# Fitting a nanobody to a BFN domain

The surface this nanobody covers is part helix and part strand, a largely hydrophobic patch interrupted by a few polar side chains. It belongs to a BFN domain-containing protein from Bacillota.

Target sequence: MLRFNVKAITMDVEGNFSVLLTDENEKKVLPIVIGPLEAQNIAIPLQGIKPPRPLTPDLLKSAIEELGGKPEKVVITDLKDDTYYAEVHIKQGDKLIKLDSRPSDAIALAVRTDMPIYLNVRLAEFTYDMADLKFEDKNE

Starting nanobody: QVQLQESGGGLVQAGGSLRLSCAASGNISNITYMGWYRQAPGKEREFVAGILVTMLFYADSVKGRFTISRDNAKNTVYLQMNSLKPEDTAVYYCAAFDFYDAAYYWGQGTQVTVSS

Numbering runs sequentially along each chain, without an antibody scheme. At the start, the binder's Tyr33 and Phe57 lie against Met11 and Phe17 on the target's strands. Residues from all three binding loops, CDR1 to CDR3, meet the helical stretch from target Pro36 to Gln47.

Nothing here is measured: the structures are predictions, and each outcome comes from a model's scoring of the interface. Every step mutates the best design so far, called the reference, and is compared with it.

1. Problem: What happens with glutamine in place of Met55 and leucine in place of Phe57, both in CDR2? Solution: Predicted binding is improved, and the pair enters the reference. Met55 rested on target Ala43 and Gln47, whereas Gln55 touches target Ile9 and Lys138 and hydrogen bonds to the Ile9 backbone. Leu57 keeps only target Thr10 from the phenylalanine's broad strand contact, while the backbones of binder Leu52 and Thr54 gain hydrogen bonds to target Gln47. An amide suits an exposed strand backbone, but neither mutation can be credited alone.

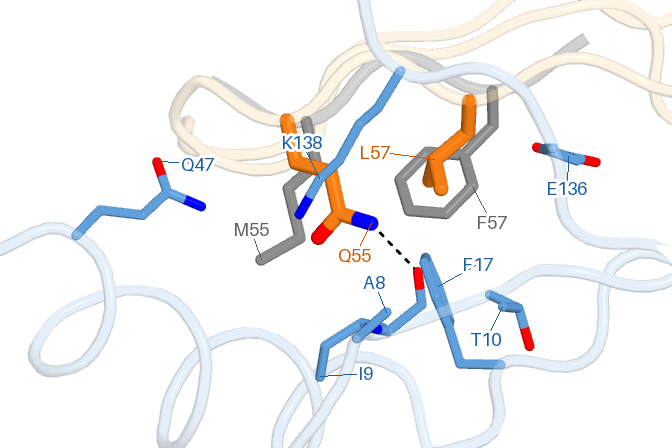
Glutamine in place of Met55 and leucine in place of Phe57 near target Ile9, Thr10, Gln47 and Lys138, with old side chains gray, new ones orange and target residues blue. Each close-up shows one of several predicted models, with close polar atoms joined by dashes; only those that persist from model to model count as bonds in the text.

2. Problem: How does valine in place of Tyr104 in CDR3 fare? Solution: The modelled interaction gets much weaker. Tyr104 lies against target Pro36, and with valine the nanobody cannot be placed reliably. Aromatic rings stack well on proline, and a short branched side chain probably cannot reproduce that fit.

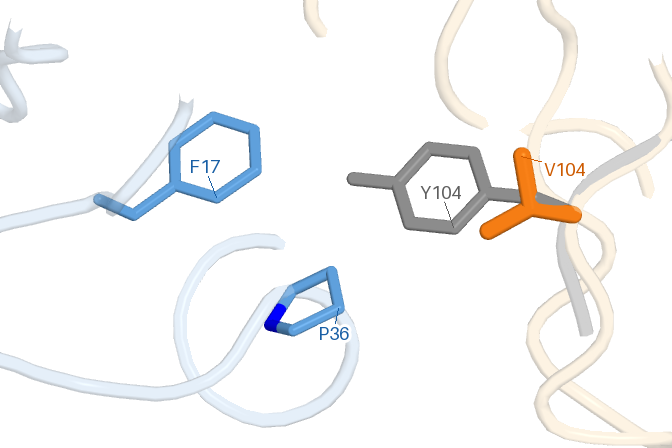
Valine in place of Tyr104, laid onto the earlier design's pose, with target Phe17 and Pro36.

3. Problem: What does glutamine in place of Tyr58 do in CDR2? Solution: Predicted binding is essentially unchanged, so the reference stays. A backbone hydrogen bond between binder Tyr58 and target Glu136 disappears, Gln58 finds no lasting partner, and binder Thr32 gains packing against target Gln40. The lost bond seems to matter little.

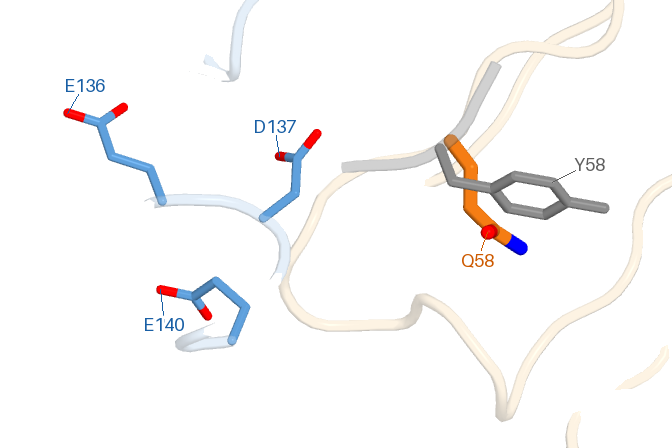
Glutamine in place of Tyr58, with target Glu136, Asp137 and Glu140.

4. Problem: What follows from isoleucine in place of Thr32 in CDR1? Solution: The variant is expected to be a far weaker binder. Thr32 hydrogen bonds to Gln40 on the target helix, and the mutant has no dependable bound structure. Isoleucine keeps threonine's branching but is larger and lacks the hydroxyl, so lost bonding or crowding could be responsible.

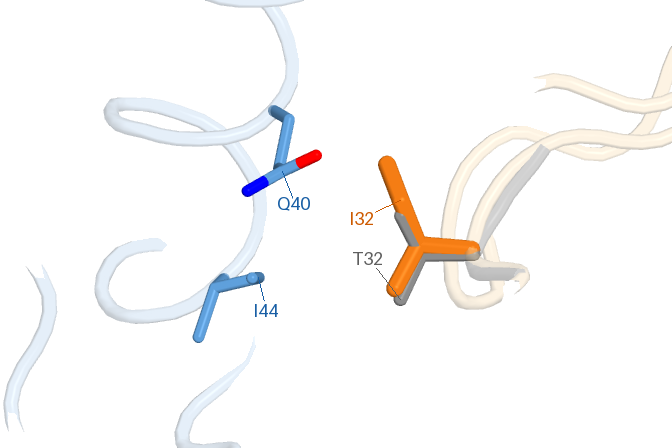
Isoleucine in place of Thr32, with target Gln40 and Ile44.

5. Problem: What about leucine in place of Thr32 together with isoleucine in place of Tyr104? Solution: This pair is far inferior by the score. It removes both the hydroxyl that bonds to target Gln40 and the ring that meets target Pro36, leaving the binder's placement uncertain. This step cannot divide the loss between them.

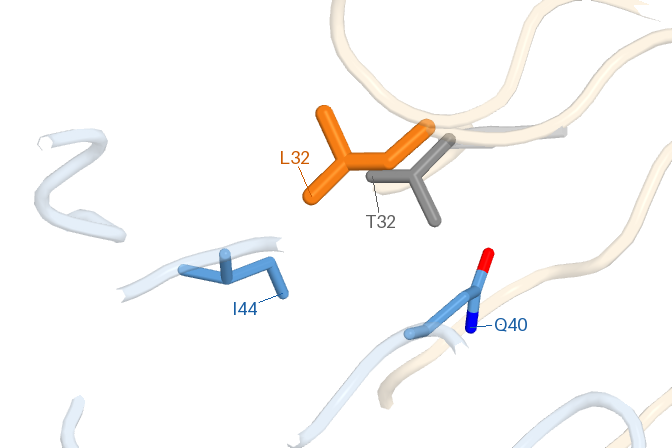
Leucine in place of Thr32, with target Gln40 and Ile44.

6. Problem: How does the design respond to serine in place of Tyr104? Solution: Predicted binding is sharply reduced, again without a trustworthy pose. A small polar side chain does not replace the ring on target Pro36 any more than valine does, which suggests that a hydroxyl alone is not enough.

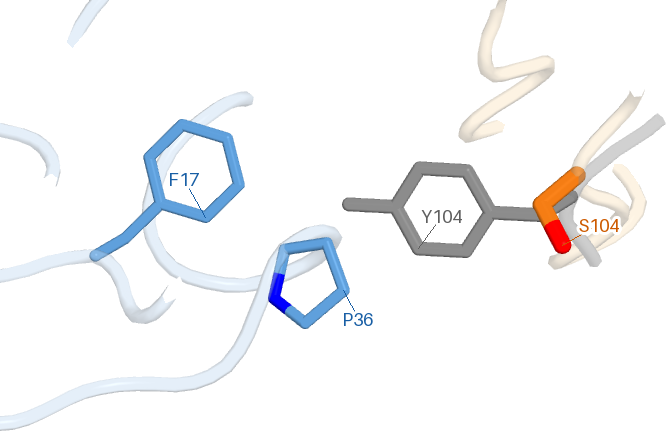
Serine in place of Tyr104, with target Phe17 and Pro36.

7. Problem: What is the effect of glutamine in place of Phe97 in CDR3? Solution: The modelled interaction becomes far weaker. Phe97 covers target Pro36, Leu37 and Gln40, and no convincing complex emerges without it. A flexible amide is probably a poor match for the nonpolar proline and leucine.

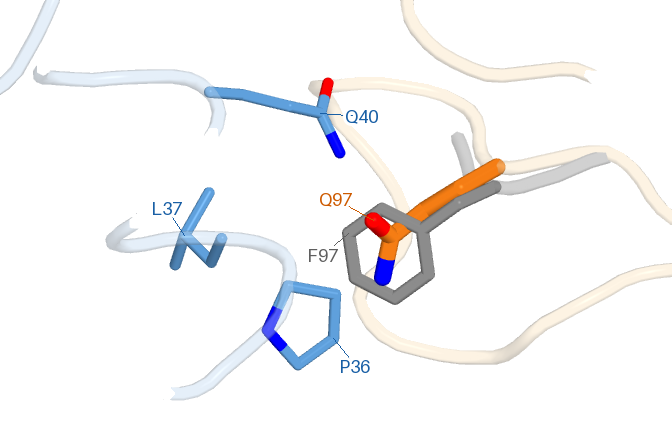
Glutamine in place of Phe97, laid onto the earlier design's pose, with target Pro36, Leu37 and Gln40.

8. Problem: What comes of tyrosine in place of Phe99, also in CDR3? Solution: Predicted binding is greatly improved, and Tyr99 is carried forward. The phenylalanine touched only Leu55, in a target loop. Tyrosine keeps that contact, adds target Leu37, Gln40 and Asn41, and hydrogen bonds to Asn41. Its hydroxyl plausibly anchors the ring against the helix.

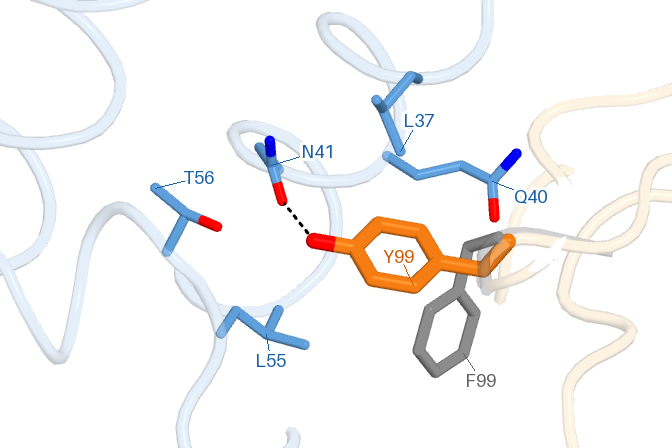
Tyrosine in place of Phe99, with target Leu37, Gln40, Asn41 and Leu55.

9. Problem: How do glutamine in place of Thr32 and histidine in place of CDR2's Leu56 perform together? Solution: The variant is inferior by the score. Gln32 touches target Gln40 without threonine's hydrogen bond, and binder Leu52 loses its backbone bond to target Gln47. Where Leu56 had no stable contact, His56 meets target Glu140 and bonds backbone to backbone with target Lys138. These additions apparently do not offset the losses along the helix.

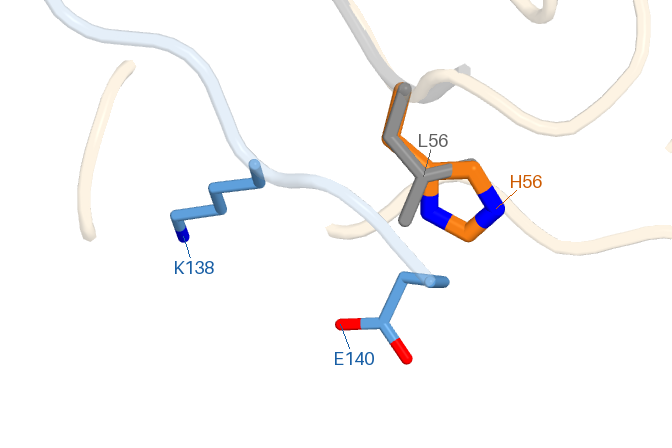
Histidine in place of Leu56, with target Lys138 and Glu140.

10. Problem: What happens with leucine in place of CDR1's Tyr33 and tryptophan in place of Tyr104? Solution: A much weaker binder is expected. Leu33 still reaches target Phe17 but gives up Met11, while Trp104 stays on target Pro36. Thinner coverage of the strands is a possible cause, though tryptophan's bulk may also contribute.

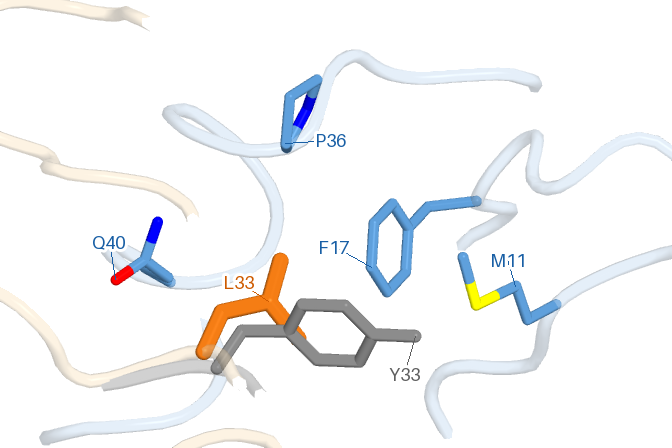
Leucine in place of Tyr33, with target Met11, Phe17, Pro36 and Gln40.

11. Problem: What do tryptophan in place of Leu57 and threonine in place of Tyr58 bring? Solution: Predicted binding is heavily reduced. Leu57 only grazes the target's strands, whereas Trp57 presses on Ile9, Thr10 and Phe17 and hydrogen bonds to the Ile9 backbone. Binder position 58 has no persistent contact in either design. The contacts do not explain this loss.

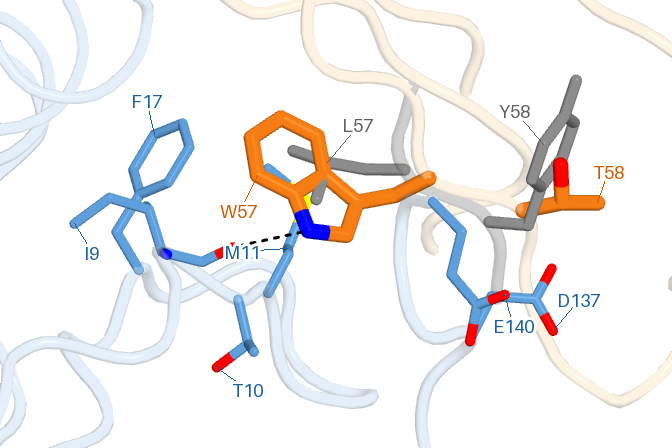
Tryptophan in place of Leu57 and threonine in place of Tyr58, with target Ile9, Thr10, Met11 and Phe17.

12. Problem: How does leucine in place of Val53 in CDR2 fare? Solution: The modelled interaction gets much stronger, and Leu53 joins the reference. Both side chains touch target Ala43, Ile44, Gln47 and Ile49, and binder Leu52 even loses contact with target Gln40. The partners alone do not account for the gain, but the longer leucine may fill this mostly hydrophobic spot more snugly.

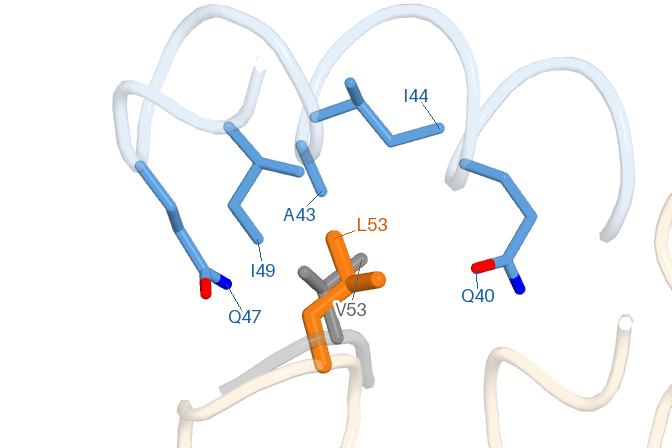
Leucine in place of Val53, with target Ala43, Ile44, Gln47 and Ile49.

13. Problem: With Tyr99 and Leu53 now in the binder, what does glutamine in place of Phe97 do? Solution: By the score it is again far inferior. This time the complex holds, with Gln97 touching target Pro36 and hydrogen bonding to Gln40, but contact with target Leu37 is gone. The new bond seems a poor trade for the ring's packing.

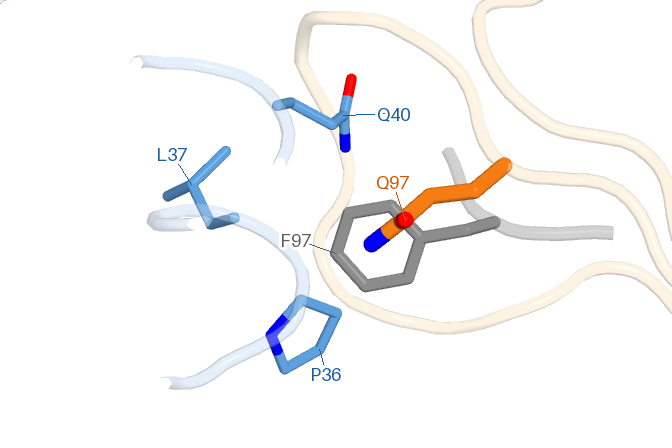
Glutamine in place of Phe97, with target Pro36, Leu37 and Gln40.

14. Problem: What does isoleucine in place of Tyr104 do on its own? Solution: Predicted binding falls steeply. With the ring on target Pro36 removed, the model cannot settle on a pose. Taken with valine and serine, this suggests that the position needs reach or a flat face, beyond simple hydrophobicity.

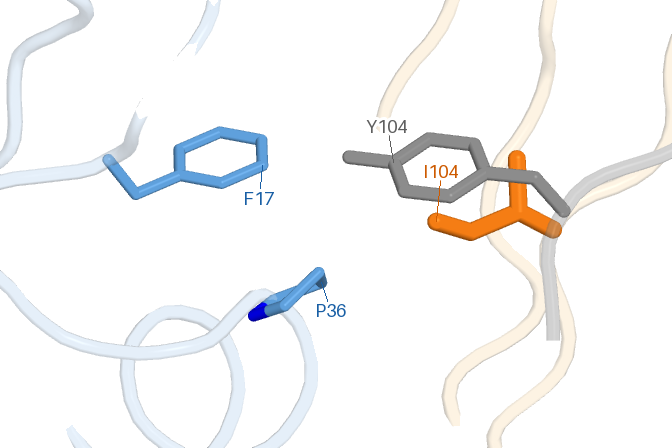
Isoleucine in place of Tyr104, with target Phe17 and Pro36.

15. Problem: What results from arginine in place of Tyr99? Solution: The mutant is expected to bind much more weakly. Arg99 retains the hydrogen bond to target Asn41 and contact with target Leu37 and Leu55, but loses tyrosine's packing against Gln40, Asn41 and Ile44 on the helix. The bond evidently needs the ring alongside it, and a charge may be unwelcome among these leucines.

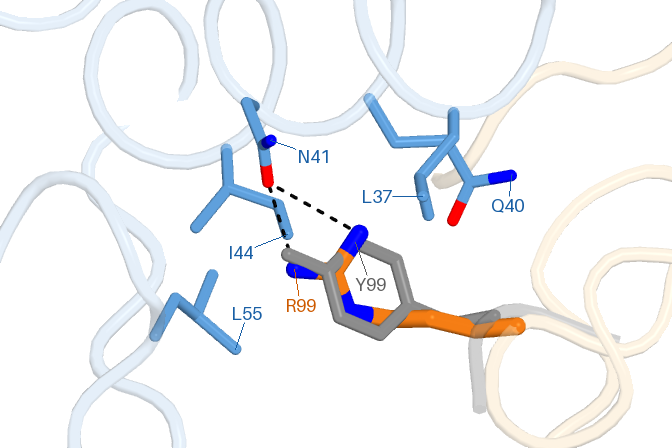
Arginine in place of Tyr99, with target Leu37, Gln40, Asn41, Ile44 and Leu55.

16. Problem: How does alanine in place of Tyr33 compare? Solution: The modelled interaction is far weaker. Tyrosine's contacts with target Met11 and Phe17 vanish, and Ala33 merely brushes target Gln40. Binder Leu52 regains its contact with Gln40, but a methyl group probably leaves too much of the hydrophobic strand surface uncovered.

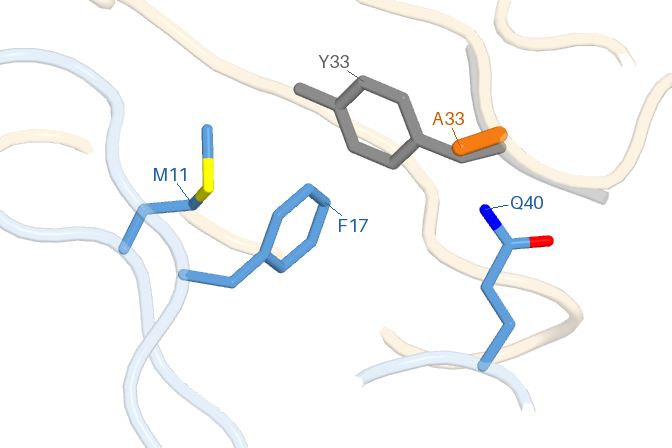
Alanine in place of Tyr33, with target Met11, Phe17 and Gln40.

17. Problem: What about leucine in place of CDR2's Thr54 combined with valine in place of Tyr104? Solution: Predicted binding is greatly reduced, and no reliable arrangement is found. In the reference, Thr54 bonds to target Gln47 through both backbone and side chain, and Tyr104 meets target Pro36. Val104 alone gives a similar result in step 2, so the effect of Leu54 remains unknown.

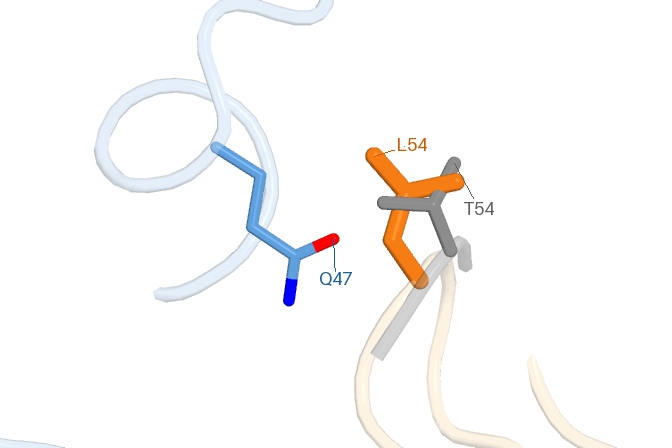
Leucine in place of Thr54, with target Gln47.

18. Problem: What happens with tryptophan in place of Gln55 and methionine in place of Phe97? Solution: The score rates this pair far inferior. Trp55 exchanges the hydrogen bond to target Ile9 for packing against Ile9, Ala43, Leu46 and Gln47. Met97 keeps target Pro36 and Gln40 but drops Leu37. Neighbours change too: binder Leu52 trades target Phe17 for Gln40, and binder Tyr99 stops packing against Leu37 and Gln40, although it and binder Asp98 gain backbone bonds to Gln40. Uncovering target Leu37 may be costly, but the mutations cannot be separated.

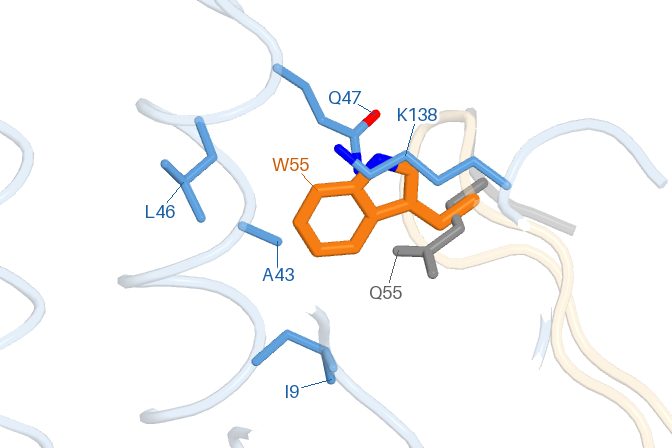
Tryptophan in place of Gln55, with target Ile9, Ala43, Leu46 and Gln47.

The best design overall is the one from step 12, carrying Leu53, Gln55, Leu57 and Tyr99. Its interface is confidently modelled, and it is expected to be a much stronger binder than the starting nanobody.

Final nanobody: QVQLQESGGGLVQAGGSLRLSCAASGNISNITYMGWYRQAPGKEREFVAGILLTQLLYADSVKGRFTISRDNAKNTVYLQMNSLKPEDTAVYYCAAFDYYDAAYYWGQGTQVTVSS

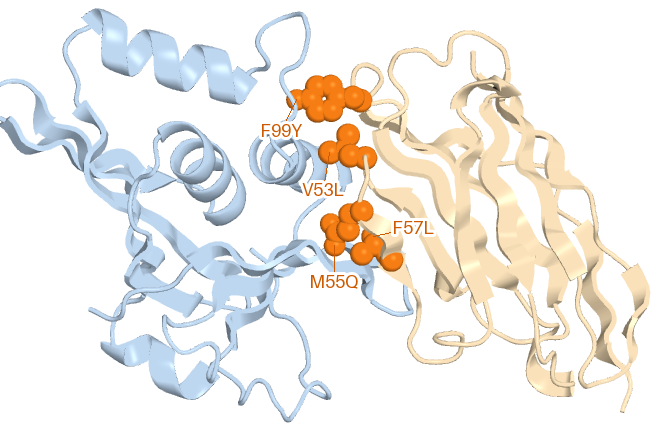
The whole final complex, with the target pale blue, the binder pale orange and the side chains that differ from the start as orange spheres.

Against this target, the predictions favor aromatic rings over the hydrophobic patches: binder Tyr33 on target Met11 and Phe17, and binder Phe97 and Tyr104 around target Pro36. Binder position 99 does best with tyrosine, which both covers the helix and bonds to target Asn41. At position 53, leucine is preferred to valine beside target Ile44 and Ile49.

They also favor a small hydrogen-bonding side chain at binder position 32, facing target Gln40. Binder Thr54 and Gln55 bond to target Gln47 and the Ile9 backbone respectively, though neither is tested alone. The changes to avoid are nonaromatic replacements for the rings at binder positions 33, 97, 99 and 104, and hydrophobic bulk at 32. Extra contacts are no guarantee either, since both variants with tryptophan in CDR2 touch more of the target at that position and are still predicted to bind far more weakly.